Scientist: The target is a RelE/ParE family toxin from a type II toxin-antitoxin system of an unclassified Erythrobacter: MRLVVRPSVRRDLALIWTDTANRWGIDQADAYVAAINARFGGIADFPSSYPEYRSKRAAFRKAASGEHLIFYVVTADRVEVVRVLHNRMDVDEMLG

The starting binder is a nanobody: EVQLVESGGGLVQAGGSLRLSCVASGITSGLTRVAWYRQPPGNERDWVATIRGDGTSYADSVKGRFTVSRDNAKNTLYLQMNSLEPEDTATYYCWDFTRLIWGQGTLVTVSS

Predicted starting complex, target first:
Amino acid sequence: MRLVVRPSVRRDLALIWTDTANRWGIDQADAYVAAINARFGGIADFPSSYPEYRSKRAAFRKAASGEHLIFYVVTADRVEVVRVLHNRMDVDEMLG
Amino acid sequence: EVQLVESGGGLVQAGGSLRLSCVASGITSGLTRVAWYRQPPGNERDWVATIRGDGTSYADSVKGRFTVSRDNAKNTLYLQMNSLEPEDTATYYCWDFTRLIWGQGTLVTVSS
Repeated sequence: MRLVVRPSVRRDLALIWTDTANRWGIDQADAYVAAINARFGGIADFPSSYPEYRSKRAAFRKAASGEHLIFYVVTADRVEVVRVLHNRMDVDEMLG
Repeated sequence: EVQLVESGGGLVQAGGSLRLSCVASGITSGLTRVAWYRQPPGNERDWVATIRGDGTSYADSVKGRFTVSRDNAKNTLYLQMNSLEPEDTATYYCWDFTRLIWGQGTLVTVSS
């Protein structure tokens, strides 16, 4: 299925990379973010295999990678990645 | 519209070499953070290598055999693959981290 990544995800990944690099170094940050990007491919291949998540505003699906959750929506002919958020964040507020 | 197009894939014998290219079109700024991934048949995409403004990183499985490089004048990312093994068989994709886009992929088949 066609995958589209919303611009907000660029900021999410940049912050994740920076935080990871500050804590564990640049090589670890590259590998960690690379794993998230690879999960985008799995989402595109199997968009219905990850759990649903319903916020007060909309329905999403979520896929885990490390300590982060990838929130996406499925339309008739595409998958859209909306946000990548730490698993301990208030997701309803961050999706909002 | 920005597009990434991979090329250079093909059939090669084990122990051989290939050089892949990824050309970016429609960009107004250069390639700053880009990566190669590969997807073996029936599997998820695996990270291969990243090139940034200040360095490169490689997956353990390709260290010493693969080299990523970039030609800023041509907006082109390269992957030099040496000492190829059948386990390197995959569709290879380039990824632009800044623009969040994939290329269409180029197939590499390594025969024993």

How does it sit on the toxin?

Colleague: The predictions give it no reliable placement. All structures and outcomes here are computed, with no experimental support. Residues are numbered sequentially along each chain, rather than by an antibody scheme, and each variant is compared with the parent, the best design so far.

Scientist: Suppose the nanobody carries Thr50Asn and Thr98Asp. Does it become a poorer binder?

Colleague: Yes, it is predicted to. Small, branched threonines give way to an amide in CDR2 and an acid in CDR3. Both are costlier to pull out of water, though without a dependable pose the cause stays open.

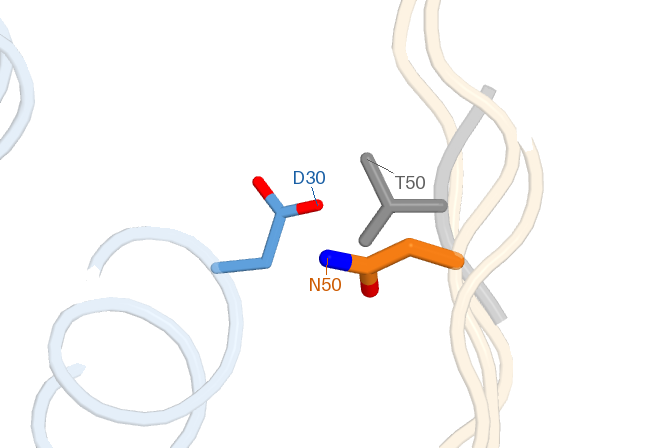
Thr50Asn is shown with target Asp30, with the old side chain gray, the new one orange and the target residue blue. These views use one predicted model apiece and draw its polar contacts as dashes; the text goes by what most predictions agree on, which may be fewer bonds.

Scientist: Is it true that Arg33Ser with Arg52His leaves binding unaffected?

Colleague: No, predicted binding drops. CDR1 and CDR2 each lose a long, positive side chain for a shorter polar one. Reach or charge might matter, but the mutations cannot be separated.

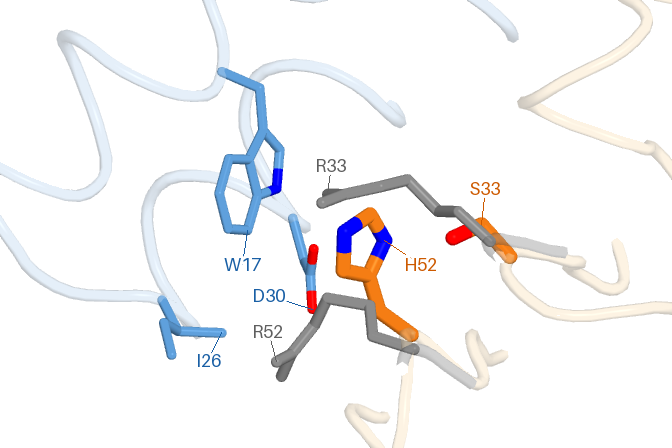
Arg33Ser and Arg52His are shown with target Trp17, Ile26 and Asp30.

Scientist: Tell me what Arg33Trp with Arg52Pro does to affinity.

Colleague: It lowers predicted affinity. Tryptophan offers CDR1 a broad aromatic face, while proline restricts the CDR2 backbone. Either shape change, or the lost charges, could be responsible.

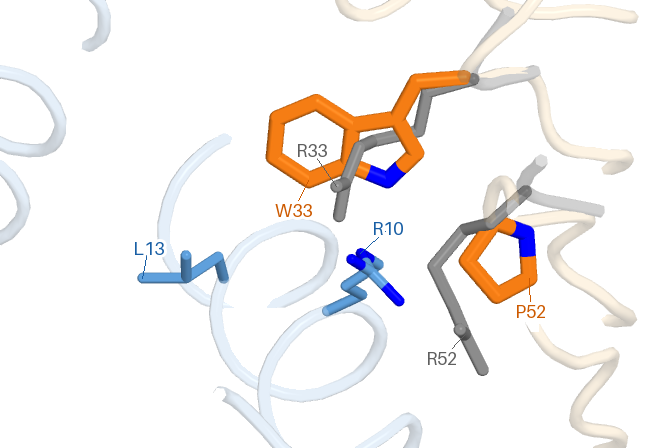
Arg33Trp and Arg52Pro appear with target Arg10 and Leu13, the old binder overlaid on the new pose.

Scientist: Describe the change in predicted affinity from Arg52Lys and Arg99Tyr.

Colleague: It falls. Lysine keeps the CDR2 charge but lacks arginine's flat, hydrogen-bonding tip, and tyrosine replaces a CDR3 charge with a ring. No trustworthy contacts explain the result.

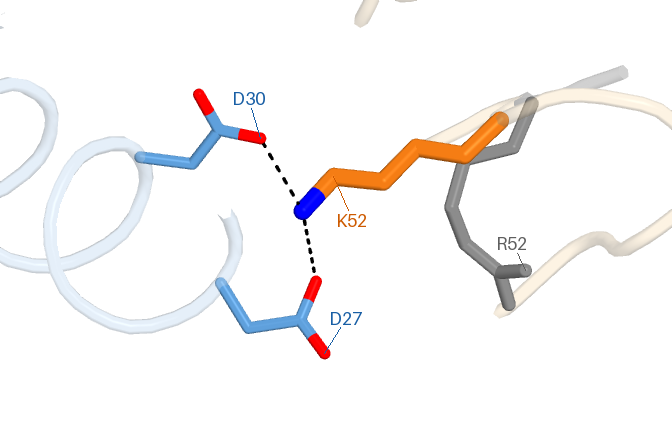
Arg52Lys appears with target Asp27 and Asp30, the old binder overlaid on the new pose.

Scientist: Suppose Trp95Ser and Leu100Asp are present. Is the binder poorer?

Colleague: Yes, by prediction. Both mutations strip hydrophobic bulk from CDR3, which may leave less surface to bury against the toxin or less support for the loop itself.

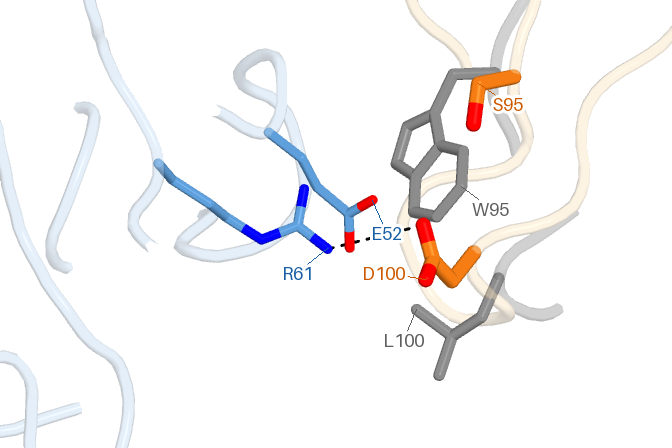
Trp95Ser and Leu100Asp appear with target Glu52 and Arg61, the old binder overlaid on the new pose.

Scientist: Do Ser57Ala and Arg99Gly leave binding unaffected?

Colleague: No, modelled binding drops. CDR2 loses a hydroxyl, and CDR3 loses an entire side chain. Glycine can loosen a loop, although these uncertain structures cannot establish that as the reason.

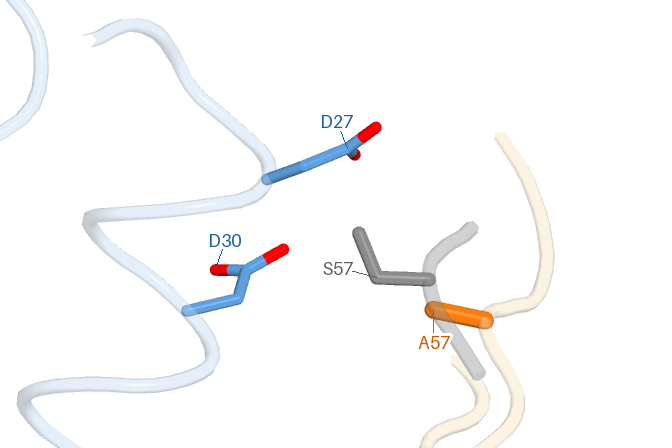
Ser57Ala is shown with target Asp27 and Asp30.

Scientist: What do Arg33Glu and Thr50Ile do to affinity?

Colleague: They lower the computed affinity. Glutamate reverses a CDR1 charge, while isoleucine keeps threonine's branching in CDR2 but makes it nonpolar. The result belongs to the pair and says little about either alone.

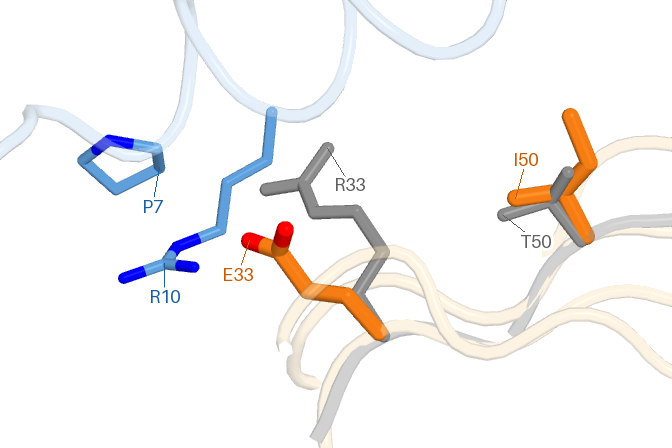
Arg33Glu and Thr50Ile appear with target Pro7 and Arg10, the old binder overlaid on the new pose.

Scientist: How does predicted affinity change with Arg52Lys and Thr98Trp?

Colleague: It falls. CDR3 gains a large ring as CDR2 trades one positive group for another. Both variants containing Lys52 fare worse, which casts suspicion on it, but each carries another mutation.

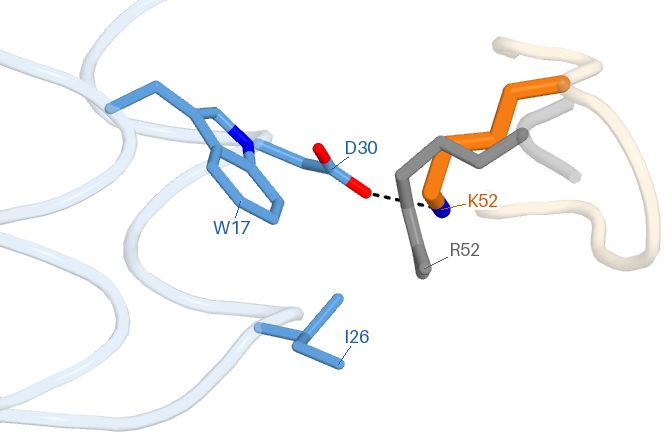
Arg52Lys is shown with target Trp17, Ile26 and Asp30.

Scientist: Suppose Ser57Thr is the only mutation. Does that make a poorer binder?

Colleague: No, it is predicted to be about as good as before. Threonine preserves the CDR2 hydroxyl and adds just a methyl group. The placement remains unresolved, and the parent keeps serine.

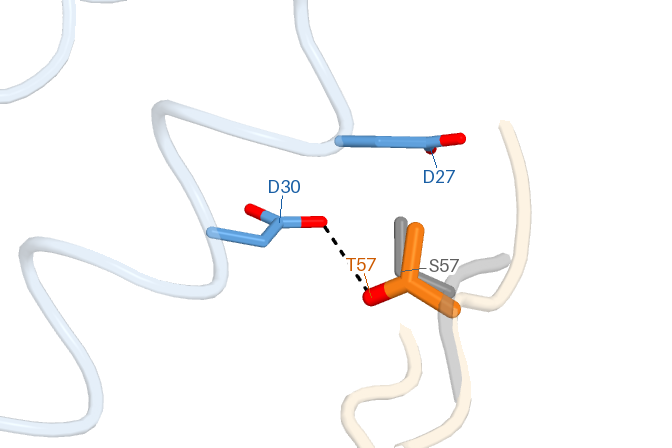
Ser57Thr is shown with target Asp27 and Asp30.

Scientist: Is binding unaffected by Arg33Lys with Ser57Asp?

Colleague: No, it is expected to drop. CDR1 stays positive, while CDR2 acquires a negative charge. An acid would be unwelcome near target aspartates, but that is conjecture while the pose is uncertain.

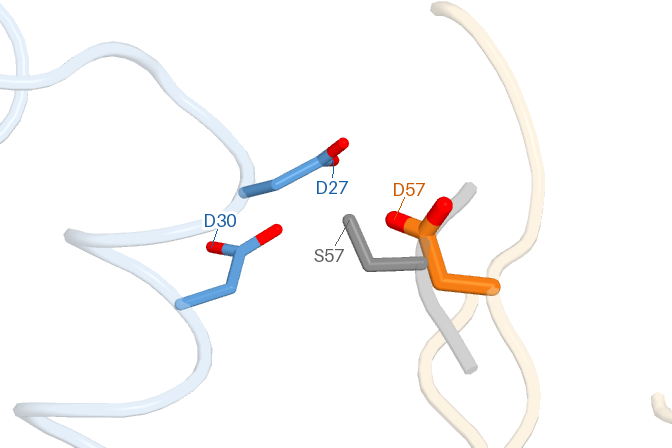
Ser57Asp is shown with target Asp27 and Asp30.

Scientist: Tell me what Arg52Met and Leu100Asn do to affinity.

Colleague: They lower it in the predictions. Methionine keeps much of the CDR2 side chain's length without its charge, and asparagine makes a greasy CDR3 position polar. Either loss could matter.

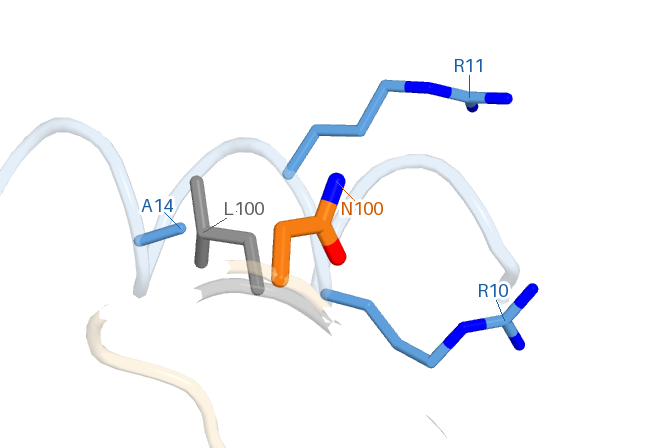
Leu100Asn appears with target Arg10, Arg11 and Ala14, the old binder overlaid on the new pose.

Scientist: Describe the effect of Arg33Gly with Arg52Ile.

Colleague: Predicted affinity falls. CDR1 loses a side chain and CDR2 gets a shorter, nonpolar one. As with the earlier replacements of both arginines, no clear binding arrangement emerges.

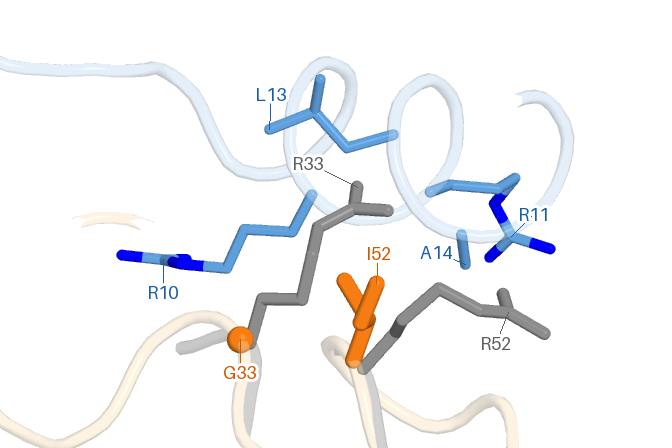
Arg33Gly and Arg52Ile appear with target Arg10, Arg11, Leu13 and Ala14, the old binder overlaid on the new pose.

Scientist: Suppose Arg33Phe comes alone. Is the binder poorer?

Colleague: Yes, it is modelled as poorer. Here the loss can be assigned to exchanging a flexible, charged CDR1 side chain for a rigid ring, although no reliable contacts say why. The starting design remains the parent.

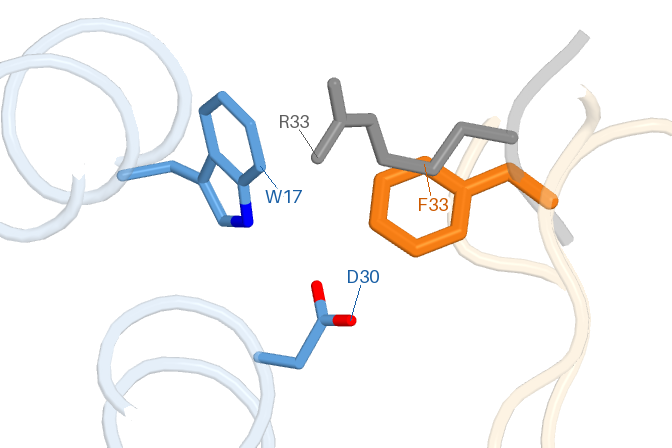
Arg33Phe is shown with target Trp17 and Asp30.

Scientist: Is it true that Thr50Ile with Thr98Trp leaves binding unaffected?

Colleague: No, predicted binding rises, and this becomes the parent. The nanobody now has a credible pose. Its Ile50 in CDR2 rests against target Asp30, while Trp98 in CDR3 lies against target Arg10 and makes a backbone hydrogen bond to it. The larger nonpolar surfaces plausibly help seat both loops on the toxin's helices. Neither mutation earns sole credit, and their earlier setbacks may reflect the accompanying Arg33Glu and Arg52Lys, or a need for each other.

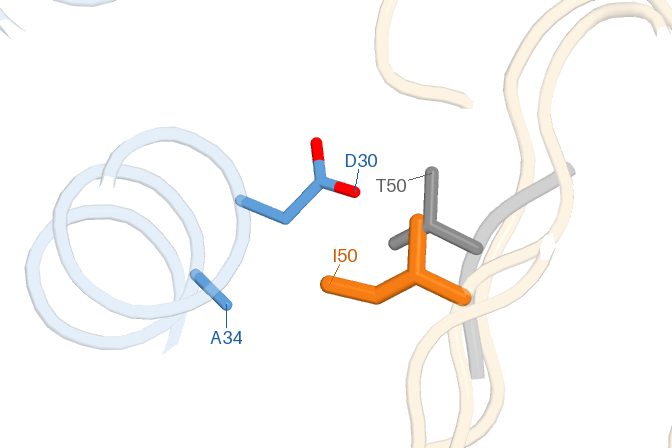
Thr50Ile is shown with target Asp30 and Ala34.

Scientist: Tell me what Arg33Phe does to affinity in this parent.

Colleague: It raises predicted affinity and is carried forward. In the parent, binder Arg33 leans on target Trp17. Phe33 instead meets target Asp30, and binder Arg52 takes up contact with Trp17. Binder Phe97 also gains contact with target Ala34. In exchange, binder Ser57 loses its hydrogen bonds to target Asp27 and Asp30, and Trp98 stops packing against target Arg10.

The new packing seems to outweigh those losses. Since the same mutation hurts the starting design, its benefit may depend on the seating that comes with Ile50 and Trp98.

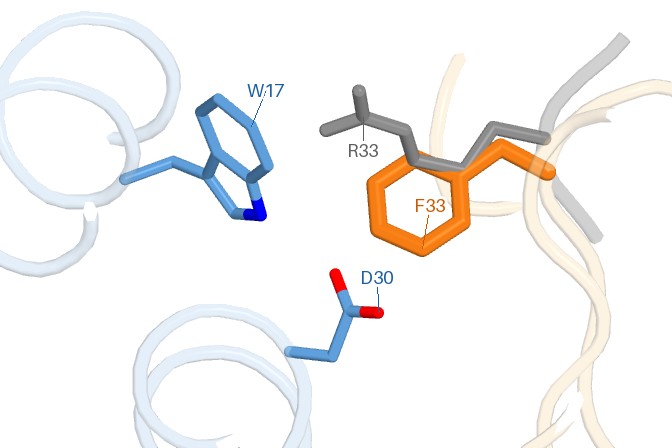
Arg33Phe is shown with target Trp17 and Asp30.

Scientist: Describe the change in predicted affinity from Phe97Ile and Leu100Ile.

Colleague: It rises greatly, making this the parent. Both mutations lie in CDR3. Phe97 touches target Val33 and Ala34, whereas Ile97 fits against Ala34 and Asn37 and forms a backbone hydrogen bond to Asn37. Ile100 keeps leucine's contacts with target Val5 and Leu13 but exchanges Arg10 for Phe40, giving it wholly hydrophobic partners.

The binder's neighbouring residues adjust too. Trp95 leaves target Phe40, meets Gly41 and hydrogen-bonds to Asn37. Trp98 gives up its backbone bond to target Arg10 and settles against Leu13. Compact, branched isoleucines probably let the loop fit the helices more closely, though their individual contributions are unknown.

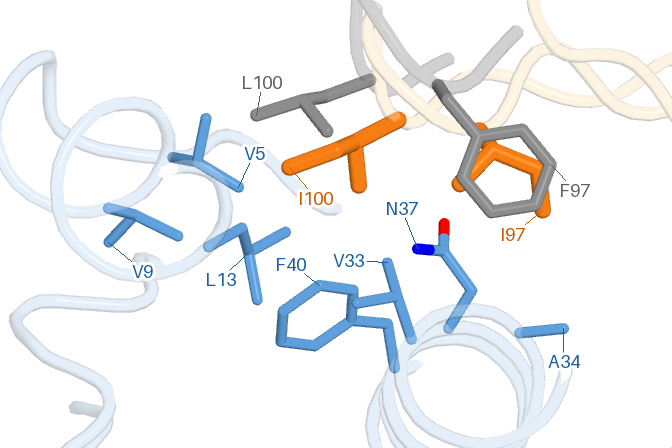
Phe97Ile and Leu100Ile are shown with target Val5, Val9, Leu13, Val33, Ala34, Asn37 and Phe40.

Scientist: Suppose Ile50Phe and Ser57Arg are added. Does the binder become poorer?

Colleague: No, predicted binding is about the same, so the parent stays. In CDR2, Ile50 touches target Ala34, and Phe50 spreads onto Asp30 and Ala31 as well. Ser57 only grazes target Asp27, whereas Arg57 hydrogen-bonds to its backbone. However, the binder's framework loses the contacts of Tyr37 with target Ala34 and Trp47 with target Ala31. The larger side chains may simply gain contact at the framework's expense.

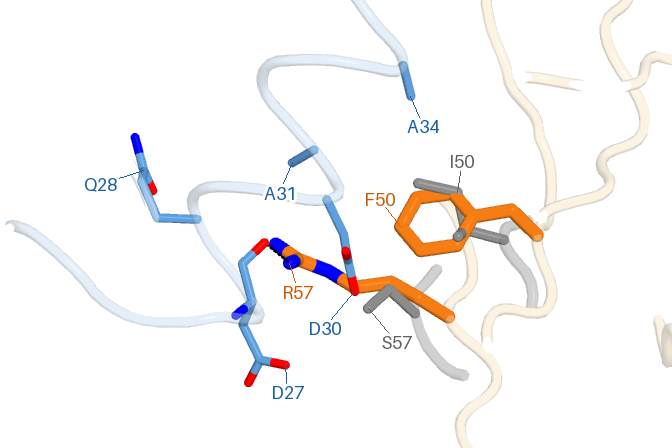
Ile50Phe and Ser57Arg are shown with target Asp27, Gln28, Asp30, Ala31 and Ala34.

Scientist: Which design is best overall?

Colleague: The one carrying Arg33Phe, Thr50Ile, Phe97Ile, Thr98Trp and Leu100Ile. It has a confidently modelled interface and is predicted to bind far better than the start: EVQLVESGGGLVQAGGSLRLSCVASGITSGLTFVAWYRQPPGNERDWVAIIRGDGTSYADSVKGRFTVSRDNAKNTLYLQMNSLEPEDTATYYCWDIWRIIWGQGTLVTVSS

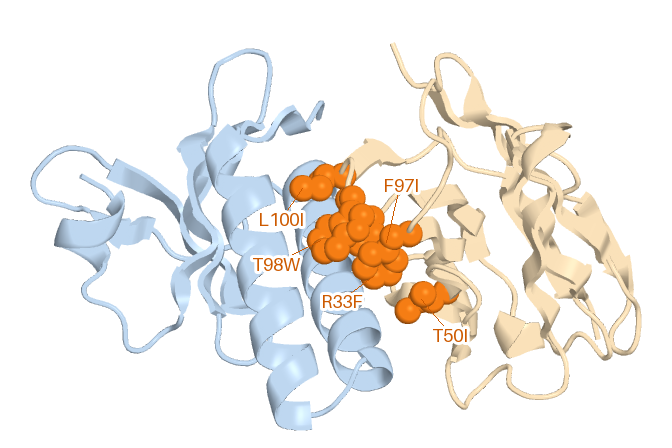
The final complex shows the target in pale blue, the binder in pale orange and the side chains that differ from the start as orange spheres.

Scientist: What does this target want from a binder?

Colleague: The predictions favor a largely hydrophobic CDR3 that fits closely. Ile97 sits on target Ala34 and Asn37, the broad ring of Trp98 covers target Leu13, Ala14 and Trp17, and Ile100 meets target Val5, Leu13 and Phe40. Hydrogen bonds accompany this packing, from binder Trp95 and the Ile97 backbone to target Asn37, and from the binder's Arg99 backbone to target Arg10.

With that loop, they favor aromatic Phe33 against target Asp30, nonpolar Ile50 against target Ala34, and Arg52, which both lies on target Trp17 and forms a salt bridge with Asp30.

The framework contributes aromatics and charges. Tyr37 and Trp47 cover the target helix around Ala34, and Trp102 reaches target Leu3, Phe40, Gly41 and Ala44. Binder Glu44 pairs with target Arg39, while binder Arg45 and Gln39 engage target Asp45.

The predictions lean against replacing binder Arg52 or putting small polar or acidic residues at positions 95 and 100, though that evidence comes from paired mutations in an uncertainly placed design. Extra bulk at 50 and 57 together brings no net gain, and phenylalanine at 33 is favored with Ile50 and Trp98 in place, but not on its own.